Target, CSON004099 protein: MVTYEELFAKIEAHINKADKTKERKVPYSYTFKLTKDGNVIKSYFIDLKNLTYKVGEHPADCTITLDHELMVKLGTGAMKAADALSQDLVSIEGKVELVMALETFIGQLNA

Starting antibody Fv, numbered sequentially along each chain: VH: QVQLQQSGSELVRPGASVKLSCKASGYDFKYFTMHWVKQRPGQGLEWIGTILPLLGSTYYDEKFKNKATLTVDTSSSTAFMQLSSLTSEDSAVYFCTRRGFAGSPGRTFYYWGQGTLVTVSA VL: QAVVTQESALTTSPGETVTLTCRSSTGEDALRPHVNWVQEKPDHFFTGLIGDATIRAPGVPARFSGSLIGHKAALTITGAQTEDESVYFCALRYNGQRVFGGGTKLTVL

In silico complex, binder last:
Amino acid sequence: MVTYEELFAKIEAHINKADKTKERKVPYSYTFKLTKDGNVIKSYFIDLKNLTYKVGEHPADCTITLDHELMVKLGTGAMKAADALSQDLVSIEGKVELVMALETFIGQLNA
Amino acid sequence: QVQLQQSGSELVRPGASVKLSCKASGYDFKYFTMHWVKQRPGQGLEWIGTILPLLGSTYYDEKFKNKATLTVDTSSSTAFMQLSSLTSEDSAVYFCTRRGFAGSPGRTFYYWGQGTLVTVSA
Amino acid sequence: QAVVTQESALTTSPGETVTLTCRSSTGEDALRPHVNWVQEKPDHFFTGLIGDATIRAPGVPARFSGSLIGHKAALTITGAQTEDESVYFCALRYNGQRVFGGGTKLTVL
Repeated sequence: MVTYEELFAKIEAHINKADKTKERKVPYSYTFKLTKDGNVIKSYFIDLKNLTYKVGEHPADCTITLDHELMVKLGTGAMKAADALSQDLVSIEGKVELVMALETFIGQLNA
Repeated sequence: QVQLQQSGSELVRPGASVKLSCKASGYDFKYFTMHWVKQRPGQGLEWIGTILPLLGSTYYDEKFKNKATLTVDTSSSTAFMQLSSLTSEDSAVYFCTRRGFAGSPGRTFYYWGQGTLVTVSA
Repeated sequence: QAVVTQESALTTSPGETVTLTCRSSTGEDALRPHVNWVQEKPDHFFTGLIGDATIRAPGVPARFSGSLIGHKAALTITGAQTEDESVYFCALRYNGQRVFGGGTKLTVL
């Protein structure tokens, strides 16, 4: 089973390898607040516009709070963002469509 | 300031269909799930399903997936529920209700419509 | 499949502390963070009280608190008032669905 630490290590590697000369298909920044039993256990900042990666909470275009195992399901494509949103499984600060934009990034990550 | 205004009472015959409406105001309709709940006299509440207006995506309780159809019209900020093949078991008060999203303390069913009474009578 | 159980009725007096409980037939610990409490006043006037098991909705009086005790959720009213006479429902999340309890009628005499 992939852990959230493994998922975010893969995200960091993907960001570090990205071709900076290409137009960003997902030009937004995200803070992910990962929970276990309702308590935040880890946070990551992912800026897909500027291609930066940080551990911790940082101001972002969209802040998403969700269970750490759900994050793995979304990041591996085992669950769709639409289903997570429709089931109220995520807490969002920012525009809901930015969560849908992550499907494009997830596709790139798993290609 | 958030308001959910539901359509008026319905008296319908068995086997017919009915379409209930829930007009939302005071918030950006497309970004919040709308939920529907059934209340029969002397009984508790039954969750029917939810719709996210931005995407039109729906999720239903298994008991209602062949009974209820949830839709929205985002231009009018209105959610709809169609109930099909009506029987006396469908006689109830039906509510629309909205939950909160991130940035609000706790996520519960904060806002409720006034309810729509549906009576199925021969 | 899941059944959510609440006391059918409780009676208290003004100034007293009363606790309402909510339990899933499955007993799953994963249901605990998704507990919601709603209040129904006469003529189908519903309002949300508690989300995420413990968090008061904006504008809810401080006398209302939510907690998790063992395998059940609790709604405590500390210093009950006559206007607290209502029906209280809990809602749990189970397999992506929501399940309401049967409701507790609280009488304040």

All structures and binding outcomes here come from prediction, and none has been measured.

## Mutant 1

Q: How does heavy H35M/light R93T stack up against the starting design on predicted binding?

A: Behind it. Heavy His35 hydrogen-bonds to target Asp88, and light Arg93 rests against target Leu89. The mutant cannot be placed reliably, but methionine probably forfeits the bond and threonine may lack the reach. The start remains the working design.

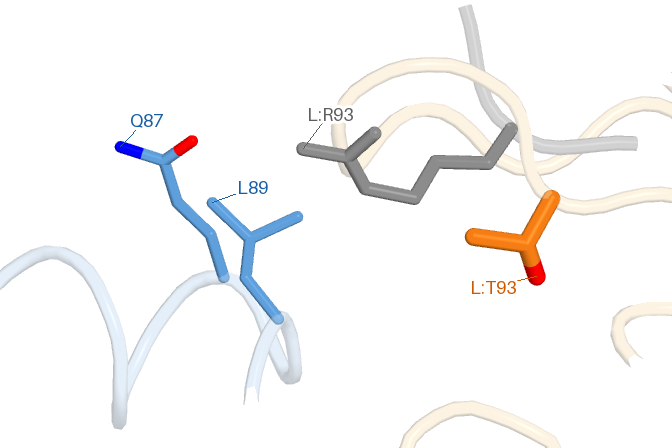
Light R93T beside target Gln87 and Leu89, with the old side chain gray, the new one orange and target residues blue. In every panel, a dashed line is a polar contact in that particular model; a bond that most other predictions lack is treated as absent in the text.

## Mutant 2

Q: Is heavy S57T/S104N a weaker or stronger partner for the target?

A: Stronger, by prediction, and both changes carry forward. Heavy Thr57 trades serine's hydrogen bond to target Ser86 for packing, and heavy Tyr59 also settles against that residue. Heavy Asn104 grazes target Ser91, where serine has no lasting contact. Threonine's extra methyl may improve the fit, though neither change is tested alone.

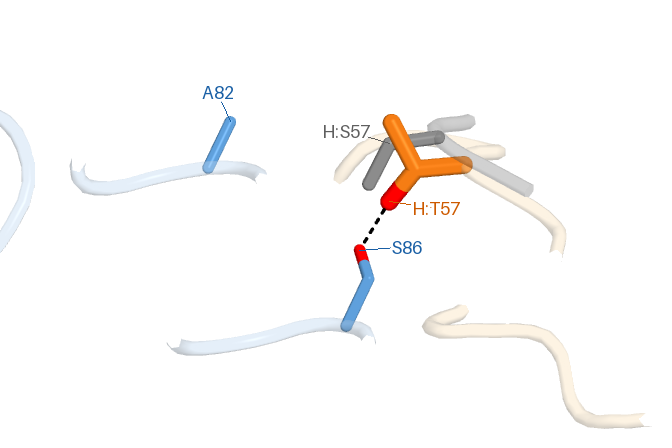
Heavy S57T beside target Ala82 and Ser86.

## Mutant 3

Q: Does heavy L54I/T57I/Y59F show enhanced predicted affinity over the working design?

A: No, diminished. Beforehand, heavy Leu54 has no steady contact, heavy Thr57 and Tyr59 lie against target Ser86, and the tyrosine hydrogen-bonds to target Gln87. Removing two hydroxyls may suit this polar patch poorly, but no dependable structure confirms it.

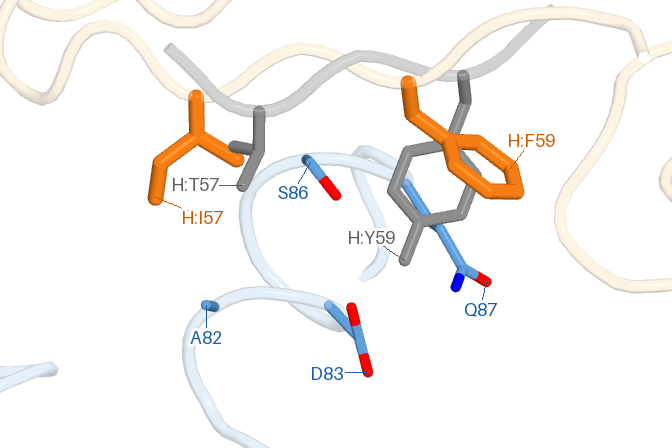
Heavy T57I/Y59F beside target Ala82, Asp83, Ser86 and Gln87.

## Mutant 4

Q: Is heavy T33D/Y59V predicted to strengthen or weaken binding?

A: To weaken it greatly. Heavy Thr33 hydrogen-bonds to target Asp88, which an aspartate would probably repel. Valine also lacks heavy Tyr59's reach across target Ser86 and Gln87. Both explanations are inferences, as the mutant's placement is uncertain.

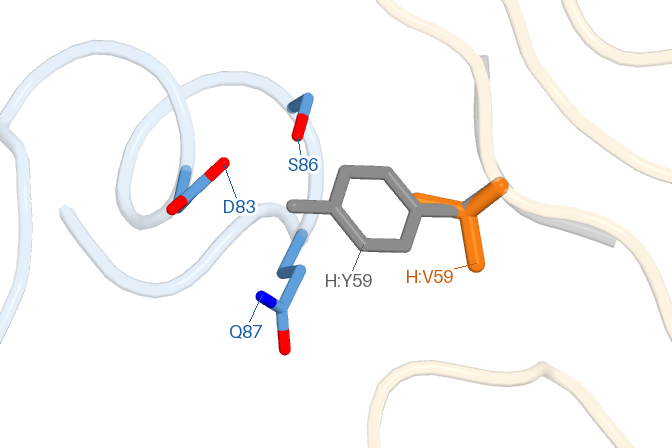
Heavy Y59V beside target Asp83, Ser86 and Gln87.

## Mutant 5

Q: How does heavy F32H with light L31D/R98W compare with the working design on predicted binding?

A: Roughly level, so nothing is kept. Heavy His32 gains only a glancing contact with target Val96, light position 31 stays disengaged, and light Trp98 merely brushes target Asp88, much like the arginine it replaces.

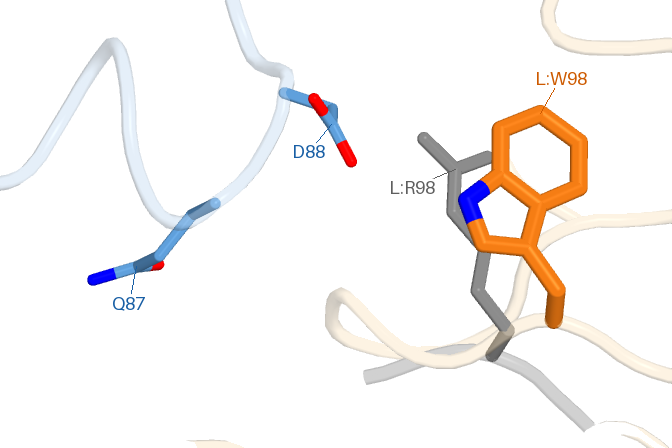
Light R98W beside target Gln87 and Asp88.

## Mutant 6

Q: Does heavy P105G make a weaker or stronger partner?

A: Stronger in the model, and it joins the working design. Neither residue steadily touches the target, but the antibody shifts: heavy Phe32 now meets target Val96, and heavy Phe101 meets target Ser91 and Glu93. Replacing rigid proline with flexible glycine plausibly lets CDR-H3 seat its neighbours better.

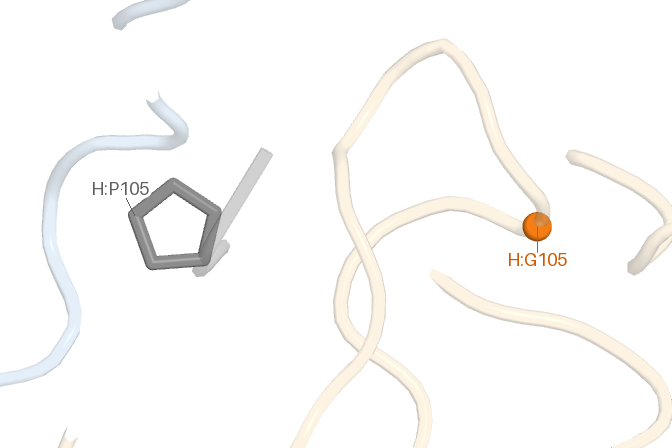
Heavy P105G, with the old binder overlaid on the new pose and no target residue near enough to draw.

## Mutant 7

Q: Does heavy F32R/light H34W enhance computed affinity?

A: No, it diminishes it. Heavy Arg32 only skims target Val96, where phenylalanine packs, and heavy Thr33 loses its packing against target Asp88. These losses may outweigh light Trp34's new contact with target Leu89 and heavy Arg99's regained salt bridge to target Asp88.

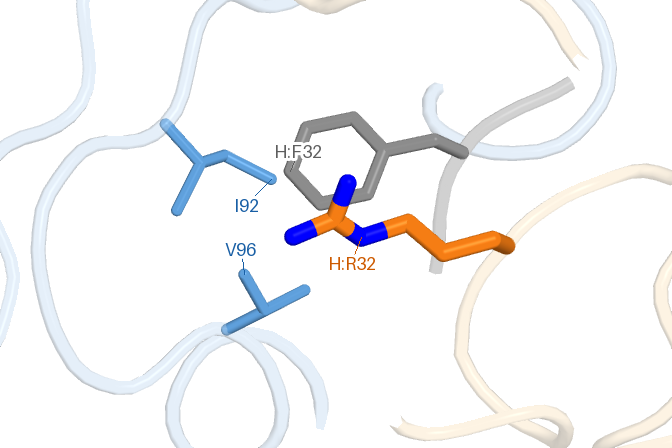
Heavy F32R beside target Ile92 and Val96.

## Mutant 8

Q: Is heavy Y31K/G100N expected to strengthen or weaken binding?

A: To weaken it. Heavy Tyr31 covers target Val96 and Glu97; lysine keeps only the valine and bonds to target Gly94's backbone. Heavy position 100 stays disengaged. Heavy Phe32 and Leu54 also leave target Val96 and Met100, respectively, so lost nonpolar packing may cost more than new contacts elsewhere repay.

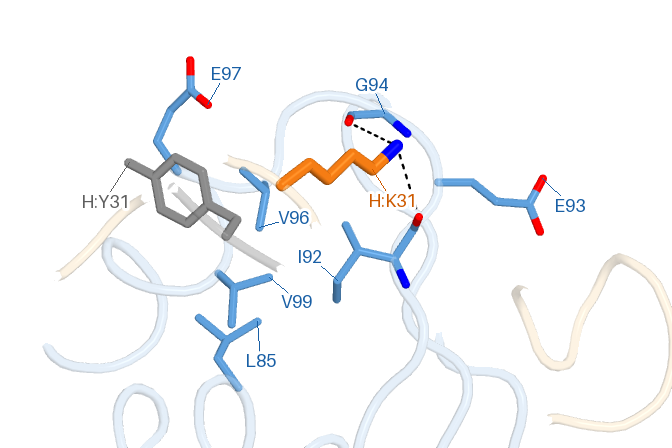
Heavy Y31K among target residues including Gly94, Val96 and Glu97.

## Mutant 9

Q: Where does heavy L52F/R99L stand against the working design on predicted binding?

A: Ahead, and both changes stay. Heavy Phe52 retains leucine's contacts with target Leu85 and Ser86 and adds Ala82, although heavy Thr57 and Tyr59 stop packing against that serine. Heavy Leu99, like the arginine, lies against target Asp88. The larger ring may cover the helix better, but the two effects cannot be separated.

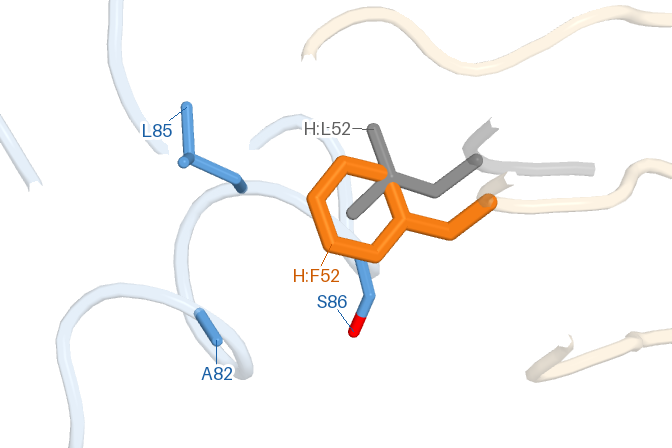
Heavy L52F beside target Ala82, Leu85 and Ser86.

## Mutant 10

Q: Is heavy F52R a weaker or stronger partner?

A: Far weaker, according to the prediction. The ring covering target Ala82, Leu85 and Ser86 is gone, and no convincing complex emerges. This single change suggests that the largely nonpolar patch tolerates a long, charged side chain poorly.

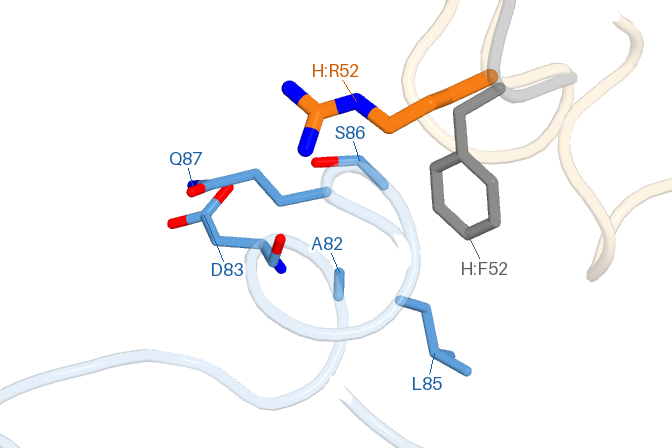
Heavy F52R overlaid on the earlier pose, near target Ala82, Leu85 and Ser86.

## Mutant 11

Q: Does heavy N104G show enhanced modelled affinity?

A: No, comparable, so heavy Asn104 stays. The asparagine now has no steady contact, while glycine brushes target Ile92 and Glu93. A new hydrogen bond from heavy Arg107 to target Ser91 brings no evident benefit.

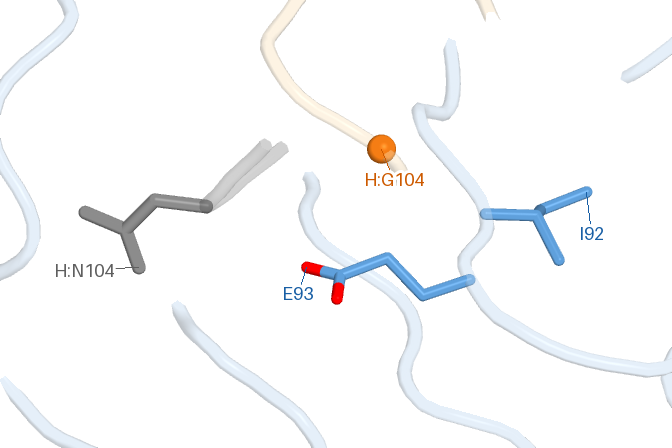
Heavy N104G near target Ile92 and Glu93, with the old binder overlaid on the new pose.

## Mutant 12

Q: Is heavy R107K predicted to strengthen or weaken binding?

A: Neither, and the working design stands. Heavy Arg107 lightly touches target Asp88, Val90 and Ser91; lysine bonds to the valine's backbone and leans on the serine. Either long, positive side chain seems to serve.

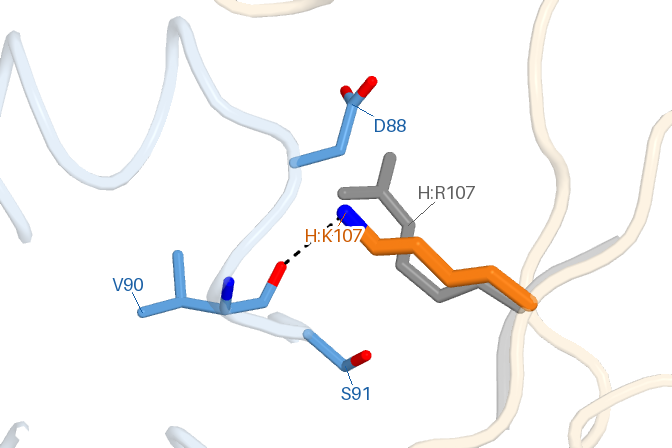
Heavy R107K beside target Asp88, Val90 and Ser91.

## Mutant 13

Q: How does heavy F32Y/light P33Y stack up on computed binding?

A: About level with the working design, and neither change is adopted. Heavy Tyr32 preserves phenylalanine's ring contact with target Val96. Light Tyr33 gives up only proline's faint contacts with target Asp37 and Gly38.

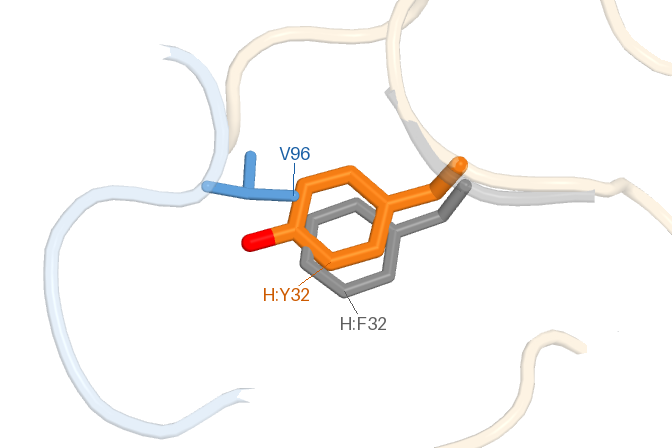
Heavy F32Y beside target Val96.

## Mutant 14

Q: Does heavy K30R/F32R/L54F make a weaker or stronger partner?

A: Stronger, as modelled, and all three changes carry forward. Previously disengaged heavy position 30 forms a salt bridge with target Glu97. Heavy Arg32 leaves target Val96 to bond with target Ile92's backbone, while heavy position 54 moves from target Met100 to Val96 and Glu97. Heavy Tyr31 also gains a hydrogen bond to that glutamate. Heavy F32R appears in unsuccessful mutant 7 too; here heavy Phe54 may replace the lost ring, though no single change can be credited.

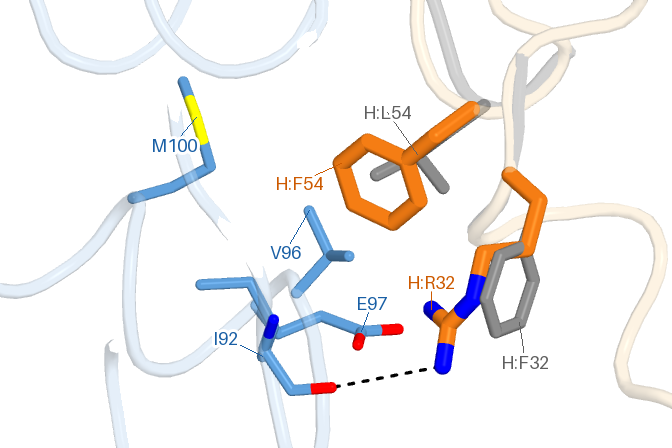
Heavy F32R/L54F near target Ile92, Val96, Glu97 and Met100, with the old binder overlaid on the new pose.

## Mutant 15

Q: Does heavy L99E/light R98S enhance predicted affinity?

A: No, it falls sharply. Heavy Glu99 replaces neutral packing with a negative charge beside target Asp88, while light Ser98 loses arginine's salt bridge to it. The antibody shifts, and heavy Arg30 and Tyr31 lose their bonds to target Glu97. Uncompensated repulsion is a likely cause.

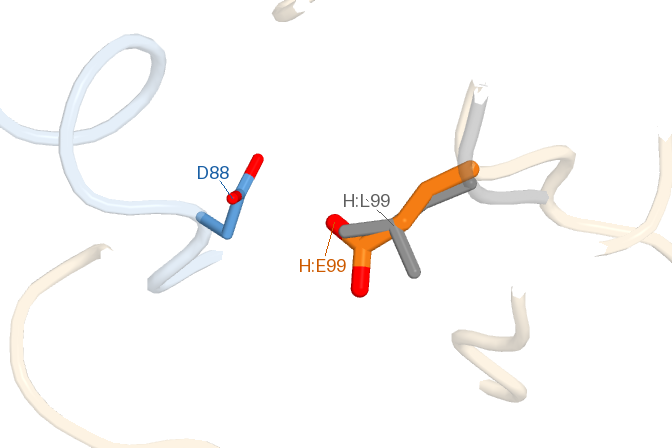
Heavy L99E beside target Asp88, with the old binder overlaid on the new pose.

## What the target wants

The best design is mutant 14, predicted to bind far better than the start, with heavy K30R/F32R/L52F/L54F/S57T/R99L/S104N/P105G: VH: QVQLQQSGSELVRPGASVKLSCKASGYDFRYRTMHWVKQRPGQGLEWIGTIFPFLGTTYYDEKFKNKATLTVDTSSSTAFMQLSSLTSEDSAVYFCTRLGFAGNGGRTFYYWGQGTLVTVSA VL: QAVVTQESALTTSPGETVTLTCRSSTGEDALRPHVNWVQEKPDHFFTGLIGDATIRAPGVPARFSGSLIGHKAALTITGAQTEDESVYFCALRYNGQRVFGGGTKLTVL

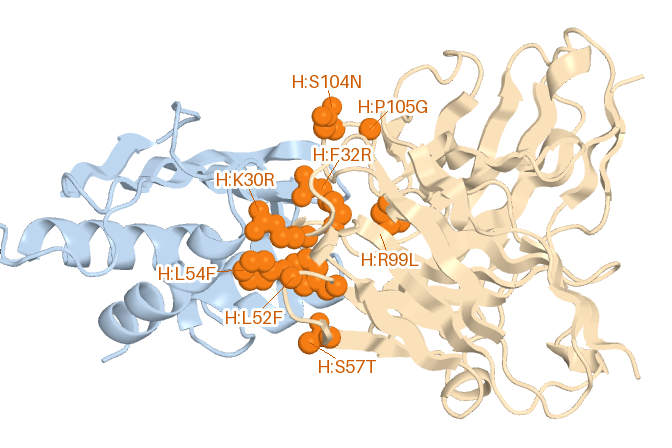
The final complex, with the target pale blue, the binder pale orange and changed side chains as orange spheres.

The predictions favor surrounding target Asp88 with hydrogen-bond donors, heavy Thr33 and His35. Light Arg98 adds a salt bridge, although tryptophan is tolerated there in an earlier design, and heavy position 99 can be neutral.

They also favor aromatic rings on two helical patches. Heavy Phe52 and Tyr59, helped by Thr57, cover target Leu85 to Gln87. Heavy Tyr31 and Phe54 cover target Val96 and Glu97, with heavy Arg30 pairing the charge. Flexibility helps at heavy position 105, and arginine or lysine suits heavy position 107.

The clearest thing to avoid is arginine at heavy position 52. Combined changes also argue against acids at heavy positions 33 and 99, near target Asp88, and against giving up heavy Tyr31, His35 or Tyr59.